User: A tryptophan sits on a helix in the middle of this site on a tail fiber assembly protein from Enterobacterales. The binder is a nanobody, numbered sequentially along its chain.

Target: YGYGECVMFYSTEIGFTVGRMSDSQVEITDDYWSELVIGQAGGKGIIANESGFPELSDPAPLTHDQQVAIANQKKAELLAAATFAISPLQYAVTAGIATDEEAARLTSWEDYRVAVMRTDTSTAPDIEWPTRPV

Starting nanobody: QVQLVESGGGLVQAGGSLRLSCAASGYTDSILLVGWFRQAPGKEREGVAAMNLLNGKLLYADSVKGRFTISRDKGKNTVYLQMDSLKPEDTATYYCAANVPTPSGGQEWHWGQGTQVTVSS

A model of the two together, with the target as the first chain:
Amino acid sequence: YGYGECVMFYSTEIGFTVGRMSDSQVEITDDYWSELVIGQAGGKGIIANESGFPELSDPAPLTHDQQVAIANQKKAELLAAATFAISPLQYAVTAGIATDEEAARLTSWEDYRVAVMRTDTSTAPDIEWPTRPV
Amino acid sequence: QVQLVESGGGLVQAGGSLRLSCAASGYTDSILLVGWFRQAPGKEREGVAAMNLLNGKLLYADSVKGRFTISRDKGKNTVYLQMDSLKPEDTATYYCAANVPTPSGGQEWHWGQGTQVTVSS
Repeated sequence: YGYGECVMFYSTEIGFTVGRMSDSQVEITDDYWSELVIGQAGGKGIIANESGFPELSDPAPLTHDQQVAIANQKKAELLAAATFAISPLQYAVTAGIATDEEAARLTSWEDYRVAVMRTDTSTAPDIEWPTRPV
Repeated sequence: QVQLVESGGGLVQAGGSLRLSCAASGYTDSILLVGWFRQAPGKEREGVAAMNLLNGKLLYADSVKGRFTISRDKGKNTVYLQMDSLKPEDTATYYCAANVPTPSGGQEWHWGQGTQVTVSS
């Protein structure tokens, strides 16, 4: 129906906007914009070509910061799981009631927790996580 | 902010029909595009039908053209998906979604929680 200019504006810095917000934005039609954002909602990425014009691509790769954030969350979860496993074993050893098997398990979980603590997540996604004890 | 609530999902035999509803509330005047997506287990989410509110055009996935119809009741802020001639491959969780501008000048998708549609042979 009643439409003046049926366009959207795009730049990699701002994304899509209804009005022009920067001279660096390129103009695209509303129809093409809708195709792009529907594809993005379905898991596709959007990459600017050499002229700055947006195109659909395979699923967007995570940014390095996003990869680091995901790795830090995993690290925190692994540390919490190790602490949960260690707590009862530590008491058994300290109180002198641990079996040999329990003492060995404590050592394995303690070594694992230190290895997880020392894991450098700034190298995401190329991280070698320590092997979880049984 | 926009809130979306889907309803109307269920179990239906192949060849049957269902009508999904999406009640939109909040700052609905800012919606740029609204529509339906679906995701089956082990598959990527896909667009099913959408309404471009900037130009009034309707969009359909090729797999549903002629079988599904998107419509809107402006008075109720409700978007519908009429699904006819349903096939087992239409089995999925169906999501209502709306694209809105952000304060920073970009835009983002808002999603409902989804409604299950199961089509049996």

How do they meet?

Model: That tryptophan is the target's Trp33, and the nanobody's Leu32, Leu33, Leu54 and Gln107 gather around it. The same helix offers Asp30 and Asp31 to CDR2, and Val37, Ile38 and Ala41 to hydrophobic side chains. CDR3 runs beside a target strand spanning Ile14 to Thr17. Every structure and outcome here is a computed prediction, with nothing measured in a lab. Each mutant is built on and compared with the incumbent, the best design so far.

User: If alanine 50 to leucine and glycine 106 to threonine were made, would the nanobody lose grip?

Model: Yes, its predicted grip loosens. Ala50 in CDR2 only grazes the target's Ile38, and Gly106 in CDR3 skims the target strand. The mutant has no reliable pose, so its contacts cannot explain the loss or assign it to either change.

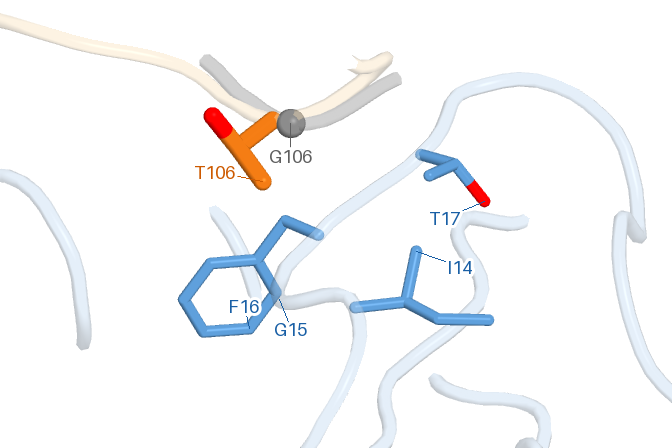
Glycine 106 to threonine beside the target's Ile14, Phe16 and Thr17, with the old side chain gray, the new one orange and target residues blue. Dashes in these pictures mark polar contacts in a single prediction; the text counts only contacts that most of the models share.

User: True or false: glycine 105 to threonine with glutamine 107 to isoleucine would boost affinity.

Model: False; predicted affinity goes down. In CDR3, Gly105 brushes the target strand, while Gln107 lies against the target's Phe16 and Trp33 and hydrogen-bonds to the latter. Isoleucine cannot make that side-chain bond, which may matter, but the mutant's placement is too uncertain to say.

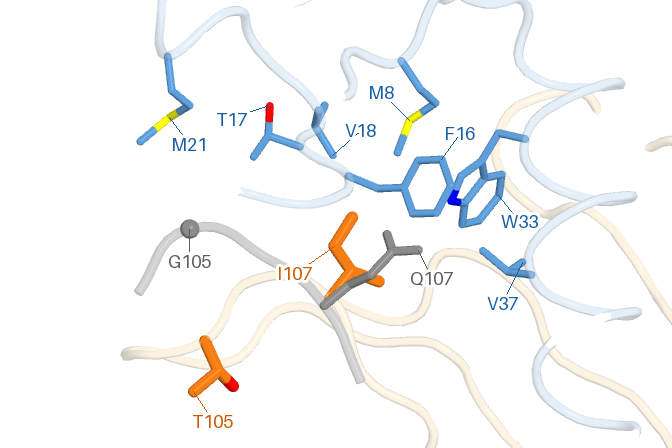
Glutamine 107 to isoleucine and glycine 105 to threonine near the target's Phe16, Thr17 and Trp33.

User: Sort leucine 54 to arginine with glutamine 107 to threonine: stronger binder, weaker binder or no change?

Model: Stronger binder, as predicted, and it becomes the incumbent. Leu54 in CDR2 rests against the target's Met8, Asp30 and Trp33. Arginine instead forms a salt bridge with Asp30 and hydrogen-bonds to the target's Val7 backbone. Thr107 makes lighter contact than glutamine, while the nanobody's Asn52 gains a hydrogen bond to the target's Ser34 and its Asn99 meets Trp33. Charge pairing is a plausible cause, though the changes arrive together.

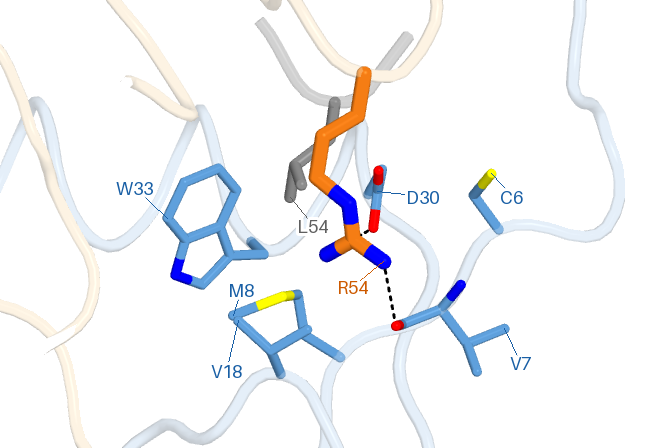
Leucine 54 to arginine near the target's Val7, Met8 and Asp30.

User: With arginine 54 to isoleucine and glycine 105 to leucine, would it lose grip?

Model: Yes, its modelled grip loosens greatly, and no dependable pose emerges. Isoleucine can supply neither the salt bridge to the target's Asp30 nor the side-chain bond to Val7. That is a likely cost, but leucine in place of the lightly touching Gly105 could contribute.

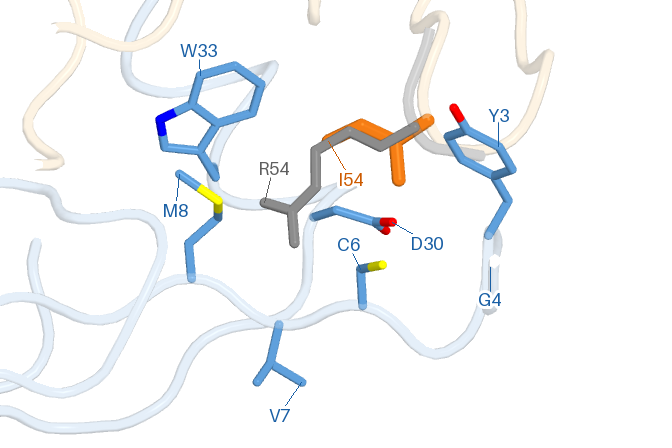
Arginine 54 to isoleucine near the target's Cys6, Val7 and Asp30.

User: True or false: glycine 105 to arginine would raise affinity.

Model: False; predicted affinity stays about level, and the incumbent stands. Glycine skims the target's Phe16 to Val18 and Met21, whereas arginine hydrogen-bonds to the backbone of its Thr12 and Glu13. Those bonds may merely repay the cost of immobilizing a long, flexible side chain.

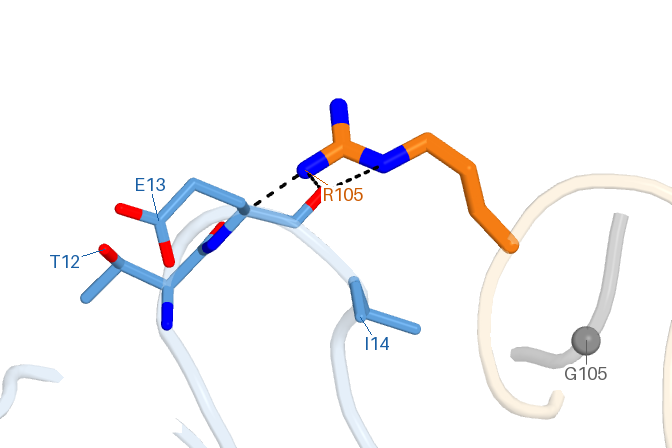
Glycine 105 to arginine near the target's Thr12, Glu13 and Ile14, with the old binder laid onto the new pose.

User: Which bin takes glycine 106 to arginine: stronger, weaker or no change?

Model: Stronger in the prediction, making it the new incumbent. Glycine hardly reaches the target's Phe16 and Thr17, but arginine lies along its Ile14 and hydrogen-bonds to that residue's backbone. The nanobody's Gly105 gains a backbone bond with the target's Val18 and Thr107 settles against Trp33, although Leu32 leaves Val18. Arginine's hydrocarbon stem and polar tip appear to secure CDR3 along the strand.

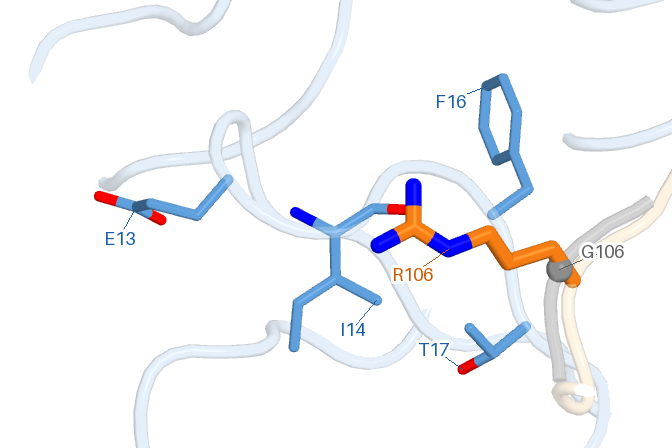
Glycine 106 to arginine beside the target's Glu13, Ile14 and Phe16.

User: With Arg106 in place, would glycine 105 to arginine cost it grip?

Model: No, its predicted grip stays about the same, so glycine remains. The backbone bond to the target's Val18 survives, and arginine adds a bond to the target's Arg20 backbone and contact with Met21. Its partners differ from last time, suggesting that it has no strongly preferred place here.

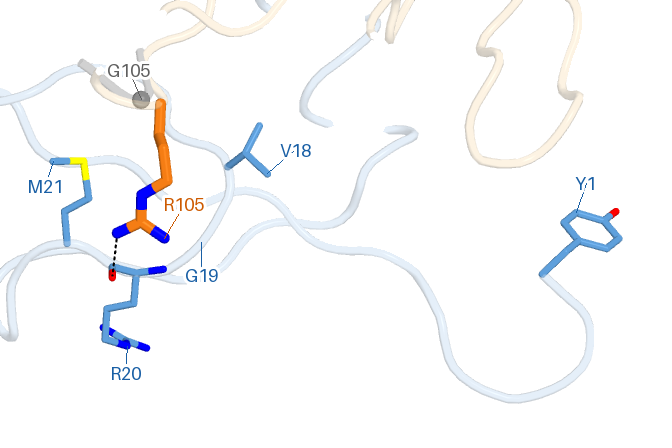
Glycine 105 to arginine near the target's Val18, Arg20 and Met21.

User: True or false: asparagine 52 to tyrosine with arginine 106 to glutamate would boost affinity.

Model: False; computed affinity falls sharply. In CDR2, Tyr52 trades asparagine's bond to the target's Ser34 for one to Asp30, and leans on Asp30 and Trp33. The nanobody's Asn55 loses its bond to the target's Asp31. Glu106 gives up the hold on the target's Ile14, perhaps because a carboxylate cannot donate a hydrogen bond to a backbone carbonyl. Either change could be responsible.

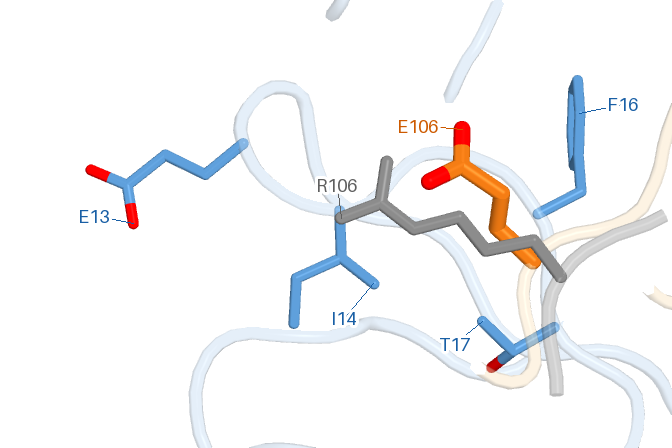
Arginine 106 to glutamate beside the target's Glu13, Ile14 and Phe16.

User: Sort leucine 33 to valine: stronger, weaker or no change?

Model: A much weaker binder, by prediction. The nanobody's Leu33, in CDR1, covers the target's Trp33, Ser34 and Ile38. Valine keeps Trp33 and Ile38 but loses Ser34, and the nanobody's Asn52 switches its bond from Ser34 to Asp30. Leucine's extra length seems necessary to fit the helix closely.

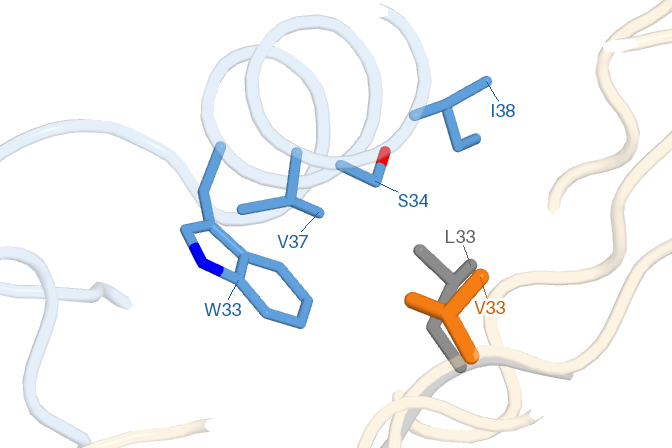
Leucine 33 to valine against the target's Trp33, Ser34 and Ile38.

User: If proline 101 to arginine and tryptophan 109 to phenylalanine were made, would it lose grip?

Model: Yes, its expected grip loosens. In CDR3, Arg101 meets the target's Val18 more fully than proline does. Trp109, however, covers the target's Val37, Ile38 and Ala41 and hydrogen-bonds to the Val37 backbone. Phenylalanine, smaller and lacking a ring NH, loses that bond and Ile38, and the nanobody's Thr107 slips off Trp33. The ring swap is the likelier cause, though it is not isolated.

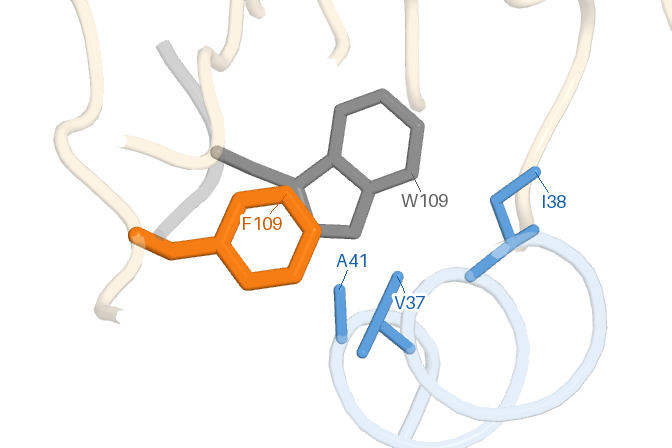
Tryptophan 109 to phenylalanine against the target's Val37, Ile38 and Ala41.

User: True or false: leucine 32 to methionine with threonine 107 to serine would improve affinity.

Model: False; predicted affinity stays roughly level, and neither change is kept. Met32 in CDR1 extends leucine's contact with the target's Trp33 to Met8 and Val18. Ser107 keeps threonine's backbone bond to the target's Phe16 and adds a hydrogen bond to Trp33. The nanobody's Asn52 and Leu59 both lose the target's Ser34, so gains and losses may cancel.

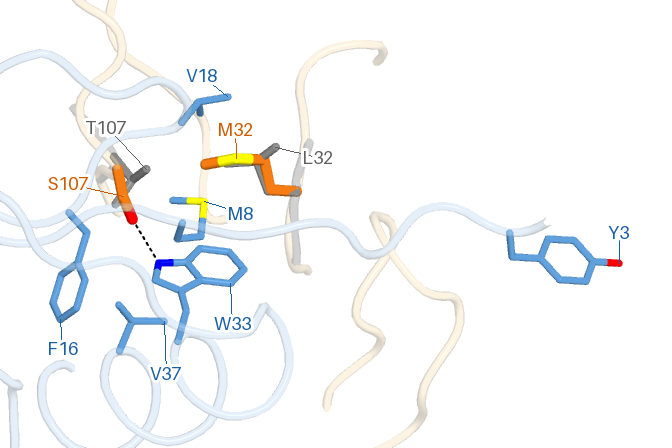
Threonine 107 to serine and leucine 32 to methionine near the target's Met8, Phe16, Val18 and Trp33.

User: Where does leucine 33 to arginine with threonine 102 to leucine belong: stronger, weaker or no change?

Model: Predicted to be far weaker, with no trustworthy pose. Thr102 in CDR3 has no consistent target contact, whereas Leu33 nestles against the target's Trp33 and Ile38. Putting a charge on that hydrophobic surface is probably costly, though the second change may play a part.

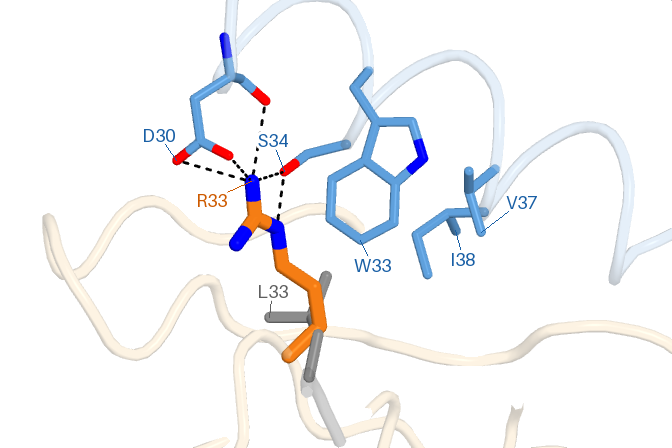
Leucine 33 to arginine near the target's Trp33, Ser34 and Ile38.

User: Would tryptophan 109 to arginine make it lose grip?

Model: Yes, its modelled grip loosens greatly. Arginine preserves the hydrogen bond to the target's Val37 backbone and still touches Ala41, but loses tryptophan's snug fit against Val37 and Ile38. The nanobody's Thr107 also leaves Trp33. The bond alone seems insufficient without a broad hydrophobic ring.

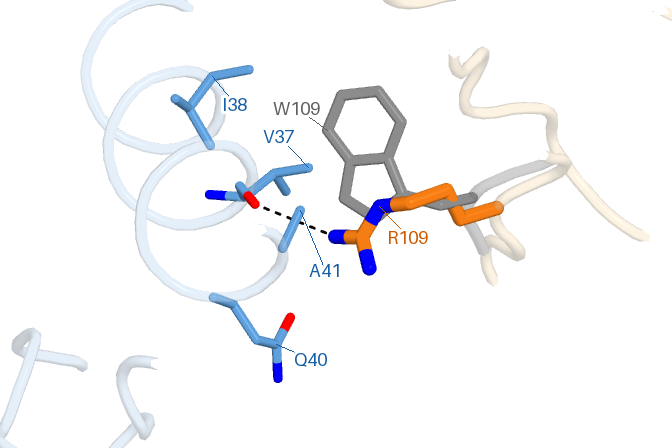
Tryptophan 109 to arginine near the target's Val37, Ile38 and Ala41.

User: True or false: threonine 107 to phenylalanine would boost affinity.

Model: False; predicted affinity drops steeply. The ring contacts the target's Met8, Phe16, Val18 and Trp33, but threonine's backbone bond to Phe16 disappears. The nanobody's Asn99 loses Trp33, and its Asn52 and Leu59 lose Ser34. The bulk probably pushes the neighboring loops out of position.

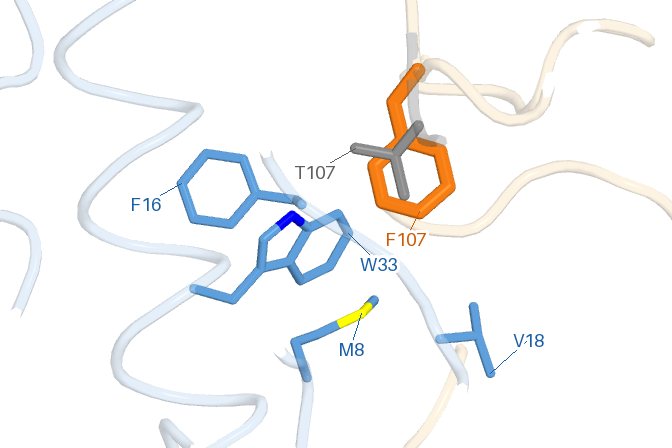
Threonine 107 to phenylalanine among the target's Met8, Phe16, Val18 and Trp33.

User: Sort arginine 54 to aspartate: stronger, weaker or no change?

Model: Much weaker, as computed. Aspartate still touches the target's Cys6, but loses the bond to Val7 and replaces the salt bridge with a negative charge close to Asp30. Repulsion probably compounds the lost bonds, supporting the idea that a positive charge suits this spot.

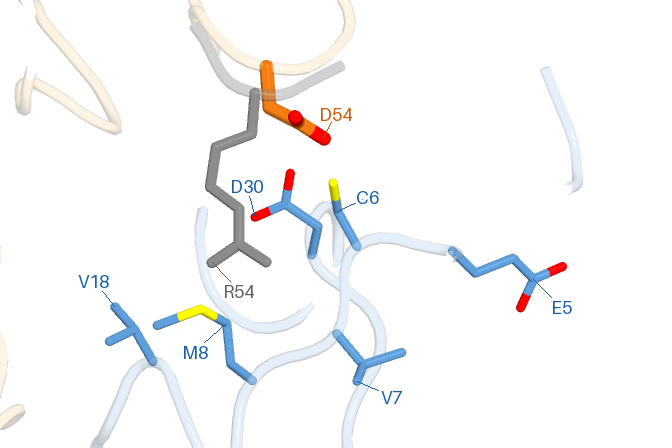
Arginine 54 to aspartate near the target's Cys6, Val7 and Asp30.

User: If asparagine 55 to threonine and proline 101 to arginine were made, would it lose grip?

Model: No, its predicted grip tightens, and this mutant becomes the incumbent. Thr55 in CDR2 keeps asparagine's hydrogen bond to the target's Asp31 and also fits against Cys6, Asp30 and Asp31, plausibly helped by its methyl group. Arg101 again improves on proline's faint contact with the target's Val18. The nanobody's Asn52 gains a bond to the Asp30 backbone, while its Lys57 loses a salt bridge with Asp31. Neither change appears alone, so the credit cannot be divided.

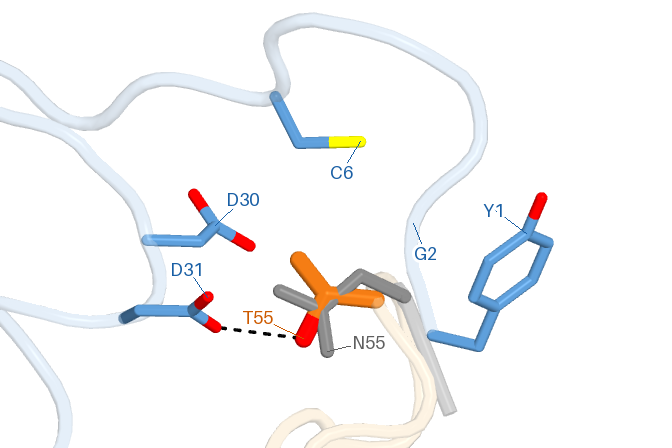
Asparagine 55 to threonine near the target's Cys6, Asp30 and Asp31.

User: Which design is best overall?

Model: That mutant, which carries Arg54, Thr55, Arg101, Arg106 and Thr107. It is predicted to bind far better than the starting nanobody, with a confidently modelled interface.

Final nanobody: QVQLVESGGGLVQAGGSLRLSCAASGYTDSILLVGWFRQAPGKEREGVAAMNLRTGKLLYADSVKGRFTISRDKGKNTVYLQMDSLKPEDTATYYCAANVRTPSGRTEWHWGQGTQVTVSS

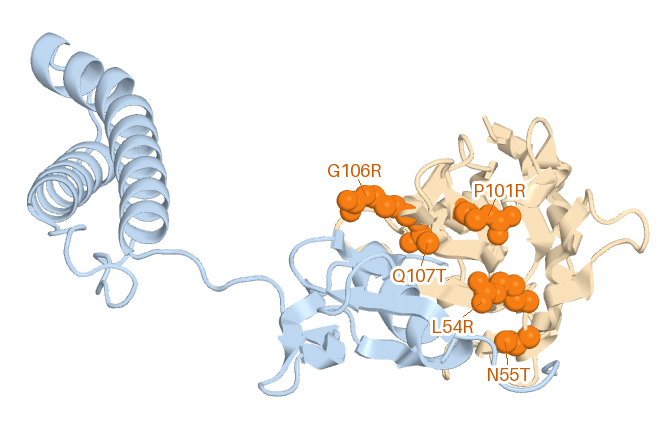
The whole final complex, with the target pale blue, the nanobody pale orange and side chains that differ from the start as orange spheres.

User: What does this target want from a binder?

Model: The predictions favor hydrophobic cover for the target's helix, with Leu33 against Trp33 and Ile38, and Trp109 over Val37 to Ala41, supported by the framework's Phe37 and Trp111. At the target's acidic Asp30 and Asp31, they favor positive Arg54 and compact hydrogen-bonding neighbors such as Asn52 and Thr55. Along the target strand, they favor Arg106 reaching Ile14 and a small threonine or serine at 107 that preserves the backbone bond to Phe16. Glycine suffices at 105.

They disfavor shortening the nanobody's Leu33, replacing Trp109, putting an acid at 54 or crowding 107 with an aromatic ring. Added contacts are not enough in themselves, especially when they displace existing ones.